# Editing a minibinder against a Limosilactobacillus acetyltransferase

A leucine juts from a helix of this GNAT family N-acetyltransferase from Limosilactobacillus, with aromatic rings and arginines for neighbours. Facing it is a 68-residue minibinder, which a script changes step by step, always working from the running best. Every structure and outcome here is a computer model's estimate, and nothing has been measured.

Target sequence: MDHKITIIPTSQITHQHMALYLTADPEEAVVNKYLPRCAAFELRIAHELAGVILLEPLDYQQIEIKNIAVAAHFQGHGYGKALVQFAKRYARLHQATSLVVGTGSTSVEPLLLYQKCGFRPYQIDQDFFTRNYHQPIYEHGIRLRDMIRLVVHLQ

Starting binder: MTEEEKRKQYNVMTAALSIIFANDEEELSNEELDKLIDEAVRKVAEPEKYDEVAERLKKAFRKVRAEE

Computed backbone of the complex, before any changes:
Amino acid sequence: MDHKITIIPTSQITHQHMALYLTADPEEAVVNKYLPRCAAFELRIAHELAGVILLEPLDYQQIEIKNIAVAAHFQGHGYGKALVQFAKRYARLHQATSLVVGTGSTSVEPLLLYQKCGFRPYQIDQDFFTRNYHQPIYEHGIRLRDMIRLVVHLQ
Amino acid sequence: MTEEEKRKQYNVMTAALSIIFANDEEELSNEELDKLIDEAVRKVAEPEKYDEVAERLKKAFRKVRAEE
């Protein structure tokens, strides 16, 4: 049975939403700081919460993807790409000139996903995760230190 | 525009888009979508800004839909 996917605004952030946000960004204090500045959306499959995305409007006609996550049992079906493509559509409708995202230098899957969606790296923010997080983060056996910032320009 | 006016307009656009996306806009014709946009803008914008905000959104949706 094919299930209709829908991406809709999140009306109320629940513990299930927060659990998903924390899979992408593991320190709750950090998530709680940016969450009030974001427009929140969620992807549902057959009424199940399958993914989340947080979009922050910035001052220079930019929108930033602050958080994006797909629930583990829904991964591998293109839902991450669907969320990124939604963000691009949202940003164009919001009349932003660019969409930006930062991800860890060790975050292989997000780096590939964003570049497949037309993003290009433009800045390395060295030591971002060691400066801004209280606990070390490890990915693929490597301590995450640096953020790679990527941009796609919208027309 | 002043920075305060830019921020107000950005917030209005954000609120309007949230209403629009909550109503299955992708299944609507352009005419049905224009009506939804008008309704959403009236809920979130100041009356003197209704036409300006609605026209911006209608143009943006037409452009995006034309490329899909």

That leucine is the target's L93. The binder's first helix lays L17 and F21 against it, while its third helix adds A60, F61 and V64. Glutamates in the binder's loops and near its end pair with the target's K4, R89 and R92.

## Step 1: A22S/E26D

The binder's A22 grazes target P9, and its E26 forms a salt bridge with target R89. What comes of adding a hydroxyl to one and shortening the other?

Prediction: The pair is expected to help a great deal, and it becomes the running best. S22 still only grazes P9, while D26 has no lasting partner. Binder E68 now rests against R89, and binder K63 loses a hydrogen bond to the target's Q155 backbone. These shifts do not readily explain so large a gain.

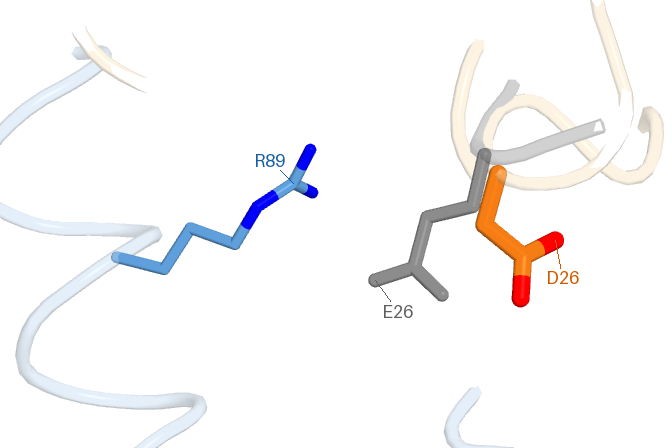
E26D near target R89, with the old side chain in gray, the new one in orange and target residues in blue. Throughout, dashed lines are the polar contacts of just the one model drawn; the text goes by what most predictions agree on, which may be fewer bonds.

## Step 2: R56A/E67Y

On the binder's third helix, R56 lies against target Q95 and hydrogen-bonds to it, and E67 pairs with target R92. How do alanine and tyrosine fare in their places?

Prediction: This variant is far less likely to bind, by the model, which finds no reliable placement for it. Losing two polar links together may be the cause.

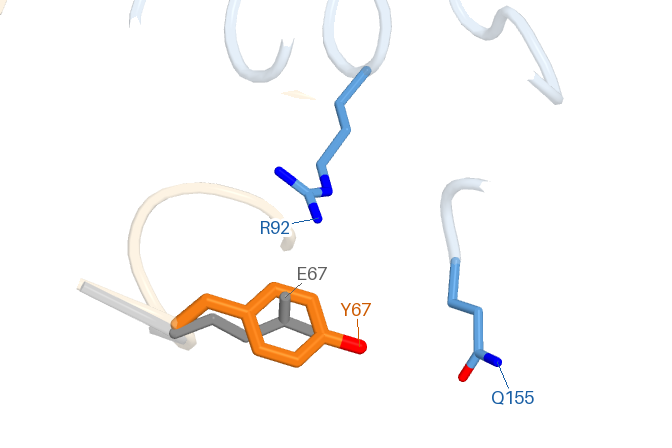
E67Y with target R92 and Q155.

## Step 3: K6Q/F21Y

Binder K6 brushes target Y60, while binder F21 nestles among the target's P9, F41, F86, Y90 and L93. What happens when the lysine becomes glutamine and the ring gains a hydroxyl?

Prediction: The changes are expected to hurt. Q6 skims the target's D59 and Y60. Y21 makes a hydrogen bond to R89 but stops packing against Y90. This greasy patch may prefer a ring without a polar tip, though K6Q could contribute.

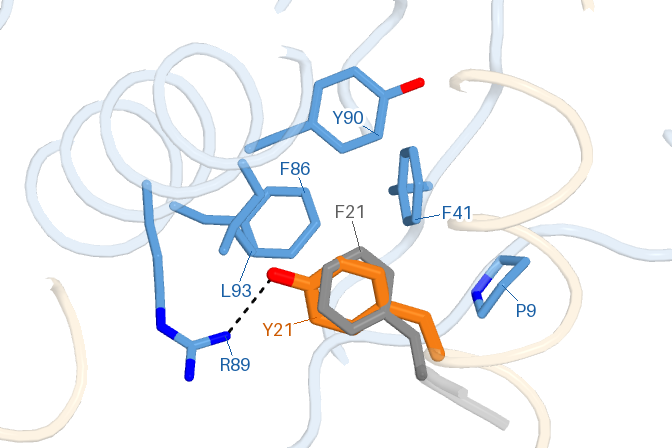
F21Y among target P9, F41, F86, R89, Y90 and L93.

## Step 4: Y10S/E67W

The binder's Y10 leans on target P57 and H94, and its E67 bridges to target R92. What follows from shrinking the first and putting tryptophan at the second?

Prediction: By the model, binding becomes much less likely. S10 hydrogen-bonds to H94 through the backbone, and W67 finds no stable contact. An uncharged ring cannot replace the salt bridge, which is one plausible cost.

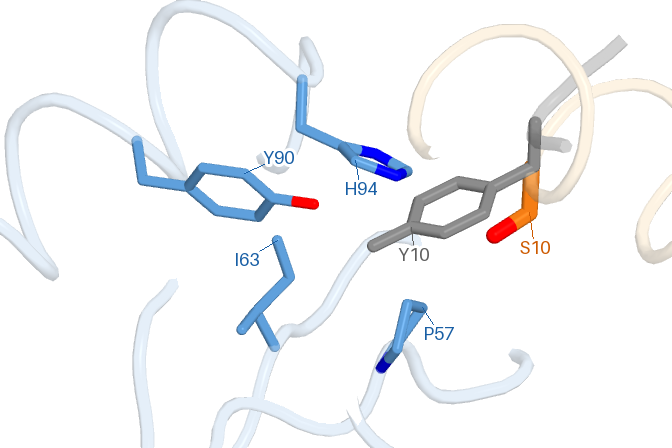
Y10S with target P57, I63, Y90 and H94.

## Step 5: Y10S

What does serine do alone, replacing the binder tyrosine that rests on target P57 and H94?

Prediction: It is expected to help, and Y10S is carried forward. The backbone hydrogen bond to H94 appears again, binder M13 settles against target Q95, and binder L17 against target Y90. Removing the ring may let the first helix sit more snugly. The result also points to E67W as the trouble in step 4.

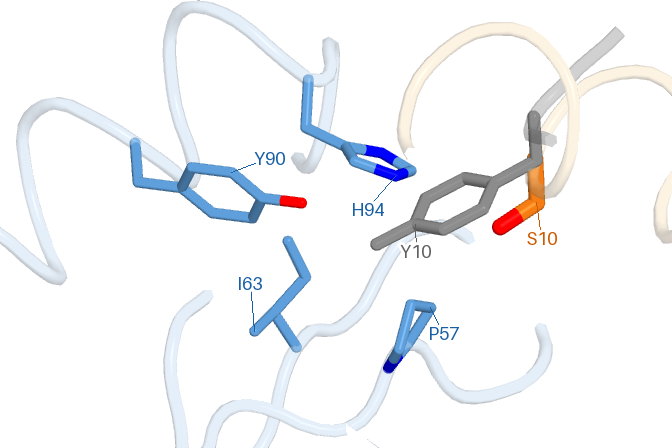
Y10S beside target P57, I63, Y90 and H94.

## Step 6: E3Y/F61L

Binder E3 sits near target D59, a like charge, and binder F61 presses on target L93. How does the design respond to tyrosine at the first and leucine at the second?

Prediction: A large drop in the likelihood of binding is expected, with no dependable pose. Leucine may cover L93 less well than phenylalanine, but the two changes cannot be separated.

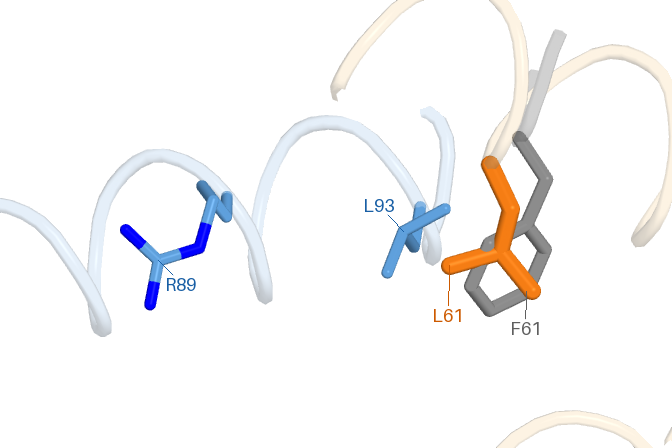
F61L with target R89 and L93.

## Step 7: E27D/L57M

The binder's E27 and L57 make only glancing contact with target K4 and L93, respectively. Does a shorter acid with a more flexible hydrophobic residue make a difference?

Prediction: The model makes this design less likely to bind. D27 still skims K4, M57 brushes target Q95, and binder D26 gains a salt bridge to target R89. The contacts offer no clear reason for the decline.

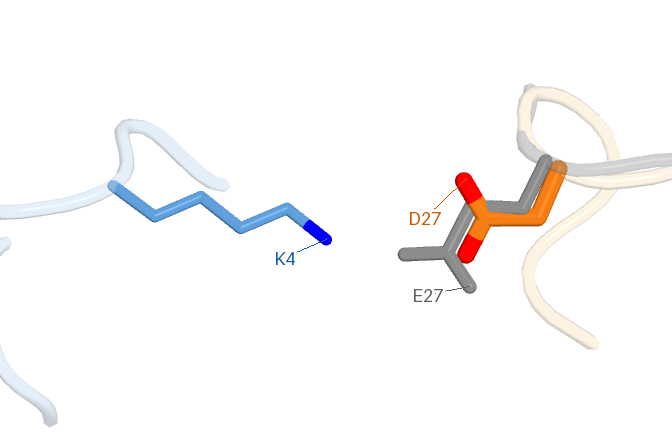
E27D near target K4.

## Step 8: E3Y/R65T

Two binder residues sit near like charges: E3 by target D59, and R65 by target R89. What if both become neutral?

Prediction: This is expected to hurt badly, and the model cannot settle on a complex. E3Y has now appeared in two such variants, making it a suspect, although it is never tested alone. Removing an apparent repulsion does not guarantee a gain.

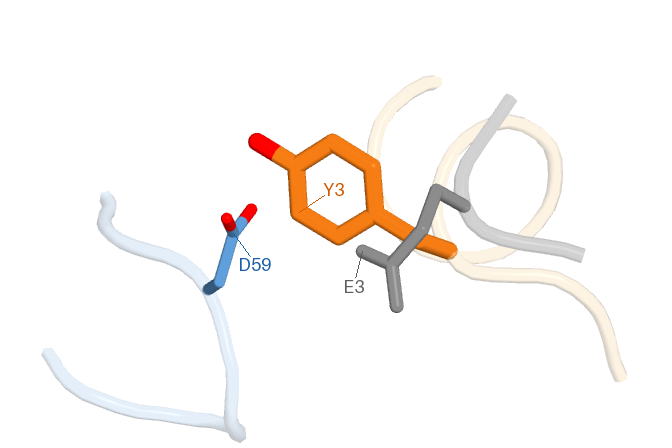
E3Y near target D59, with the variant laid onto the earlier design's pose.

## Step 9: S10F/R56Q

Binder S10 has its backbone hydrogen bond to target H94, and binder R56 at this point only brushes target Q95. How do phenylalanine and glutamine compare?

Prediction: The variant is much less likely to bind, by the model. F10 packs against the target's P57, Y60, I63 and H94, but the hydrogen bond goes, as does binder M13's contact with Q95. Q56 remains marginal. Together with step 5, this suggests a ring at position 10 gets in the way, though R56Q may share the blame.

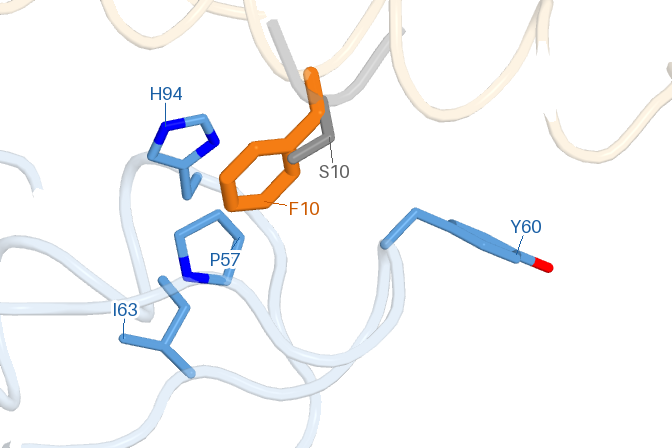
S10F among target P57, Y60, I63 and H94.

## Step 10: S18G/N23H

On the binder's first helix, S18 grazes target P9 and N23 has no consistent partner. What do glycine and histidine bring?

Prediction: They are expected to help, and both join the running best. G18 still only grazes P9 and H23 stays unengaged, but binder S22 now packs against P9. Losing the side chain at 18 may allow a closer approach, although neither change is isolated.

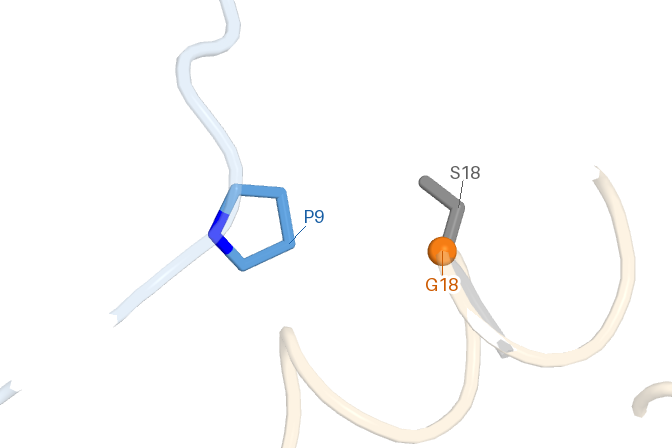
S18G next to target P9.

## Step 11: D26E/N30D

Neither D26 nor N30 of the binder holds on to the target. What happens when glutamate returns at 26 and another acid arrives at 30?

Prediction: Little difference is expected, so the running best stands. E26 regains its salt bridge to target R89, binder D24 pairs with target K4, and D30 stays free. Exposed salt bridges compete with water, which may explain why they add so little.

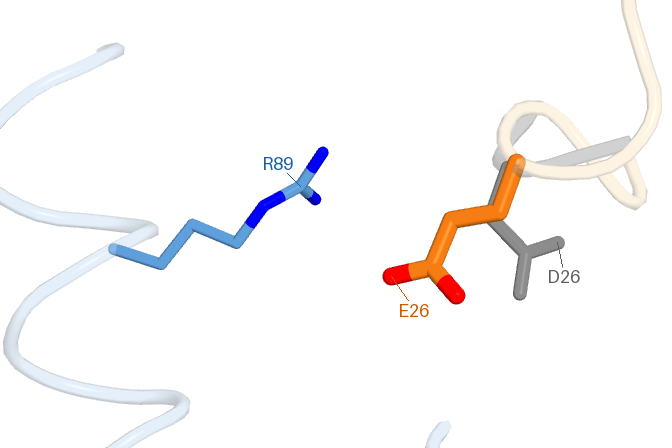
D26E beside target R89.

## Step 12: V53T/R56L

Binder V53 has no regular target contact, while binder R56 now packs against target Q95 and shares a backbone hydrogen bond with it. How do threonine and leucine do here?

Prediction: Binding is about as likely as before, by the model, and the pair is not kept. T53 stays clear of the target. L56 preserves the packing without the hydrogen bond, suggesting that a hydrocarbon side chain can serve here.

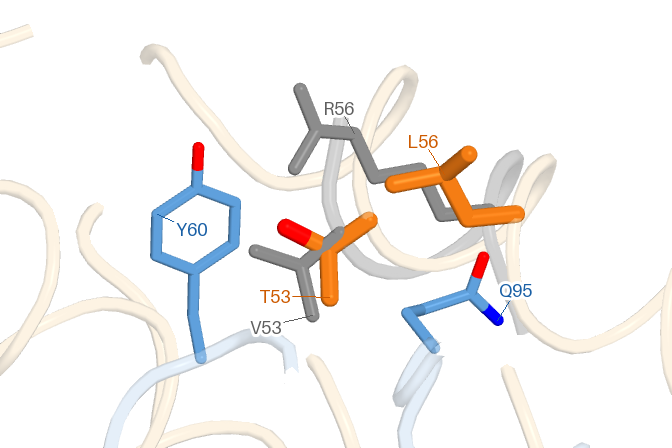
R56L and V53T with target Y60 and Q95.

## Step 13: K6E/R56K

The binder's K6 currently has no firm partner, and its R56 rests on target Q95. What comes of reversing one charge and moving the other onto lysine?

Prediction: The changes are expected to hurt severely, leaving no convincing pose. E6 might be repelled by target D59, or lysine might fit Q95 poorly. The pair leaves this open.

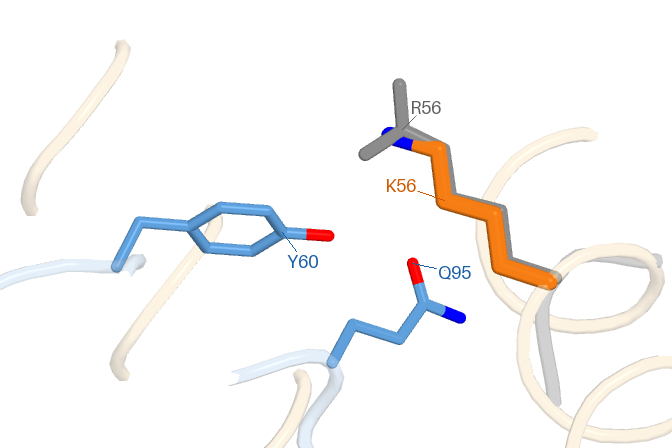
R56K near target Y60 and Q95, with the variant laid onto the earlier design's pose.

## Step 14: D26E/E55K

Binder D26 and E55 both lack lasting target contacts. Does lengthening one and flipping the charge of the other matter?

Prediction: The model sees essentially no change, and the running best stays. E26 packs against target R89 and forms the salt bridge, while K55 remains unpartnered. As in step 11, that bridge seems optional.

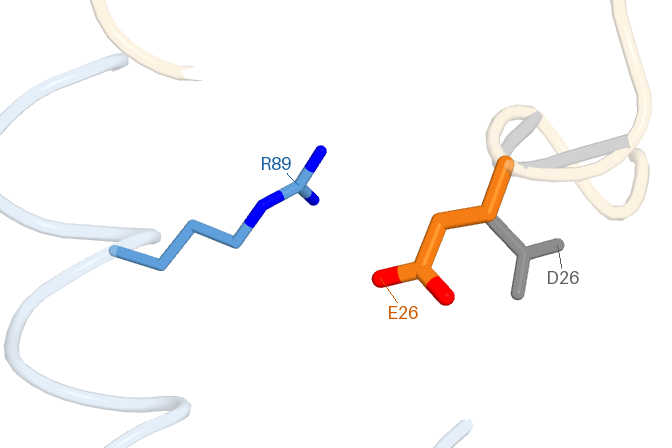
D26E with target R89.

## Step 15: F21W/R56T

Binder F21 fills the patch around target F41, F86 and Y90, and binder R56 lies along target Q95. What do a larger ring and a short, branched side chain do?

Prediction: Binding is far less likely, by the model, and the placement becomes uncertain. Tryptophan may overfill the patch, and threonine, which suits helices poorly, could add to the damage.

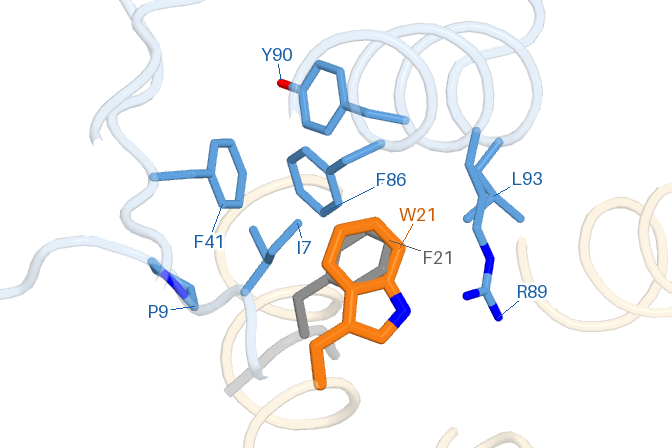
F21W among target I7, P9, F41, F86, R89, Y90 and L93.

## Step 16: E25D/R56L

The binder's E25 forms a salt bridge with target R89, and its R56 contacts target Q95. How does a shorter acid combine with leucine?

Prediction: The combination is expected to hurt greatly, and no trustworthy pose emerges. Since leucine was tolerated in step 12, suspicion falls on aspartate, which may not reach R89.

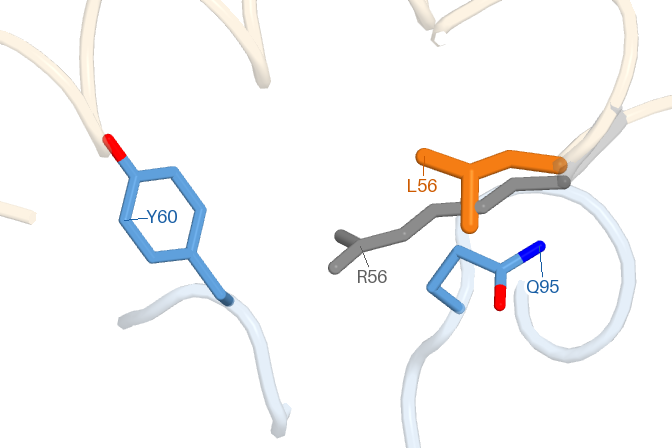
R56L with target Y60 and Q95.

## Step 17: R56L

What happens when the only change is to the binder arginine lying against target Q95?

Prediction: Leucine is expected neither to help nor to hurt, so it is not adopted. It keeps both the packing and the backbone hydrogen bond to Q95. The positive charge appears dispensable, which implicates E25D in step 16.

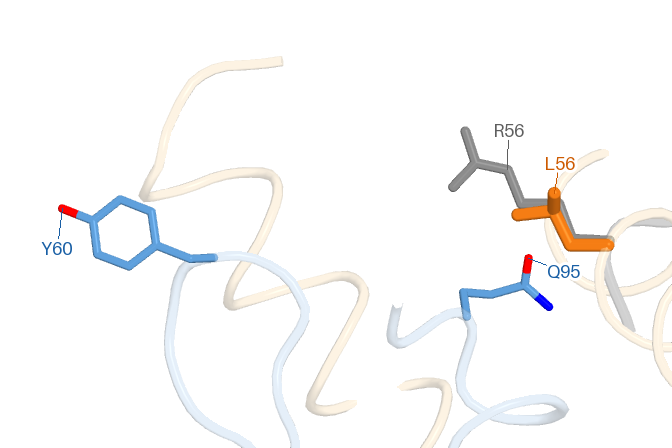
R56L beside target Y60 and Q95.

## The final design

The best design overall comes from step 10 and carries Y10S/S18G/A22S/N23H/E26D. By the model, it is far more likely to bind than the start, and its interface is predicted with confidence.

Final binder: MTEEEKRKQSNVMTAALGIIFSHDEDELSNEELDKLIDEAVRKVAEPEKYDEVAERLKKAFRKVRAEE

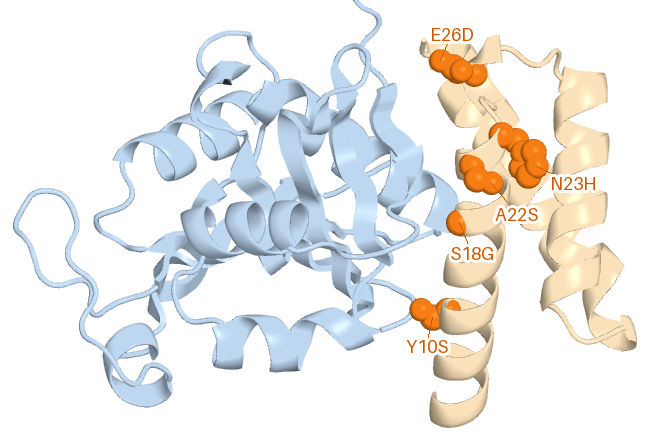
The final complex, with the target in pale blue, the binder in pale orange and side chains that differ from the start as orange spheres.

## What this target wants

The predictions favor a hydrophobic centre, with binder L17, A60, F61 and V64 around target L93, and binder F21 on the patch formed by P9, F41, F86 and Y90. Tyrosine and tryptophan at 21, and leucine at 61, all fare worse, though each comes with a second change.

Along the binder's first helix, they favor serine over an aromatic ring at 10, with S10, M13 and T14 meeting target H94. The best design also has small residues at 18 and 22, facing target P9. At binder position 56, arginine or leucine can pack against target Q95, while alanine, glutamine, lysine and threonine appear only in losing pairs.

At the rim, the predictions favor keeping binder E25 opposite target R89 and binder E67 opposite target R92, so avoid shortening the first or making the second aromatic. The binder's E27 and E68 also pair with target K4 and R89, but a further salt bridge from position 26 brings no evident gain. Tyrosine at binder position 3 deserves caution, even though it removes a like charge near target D59.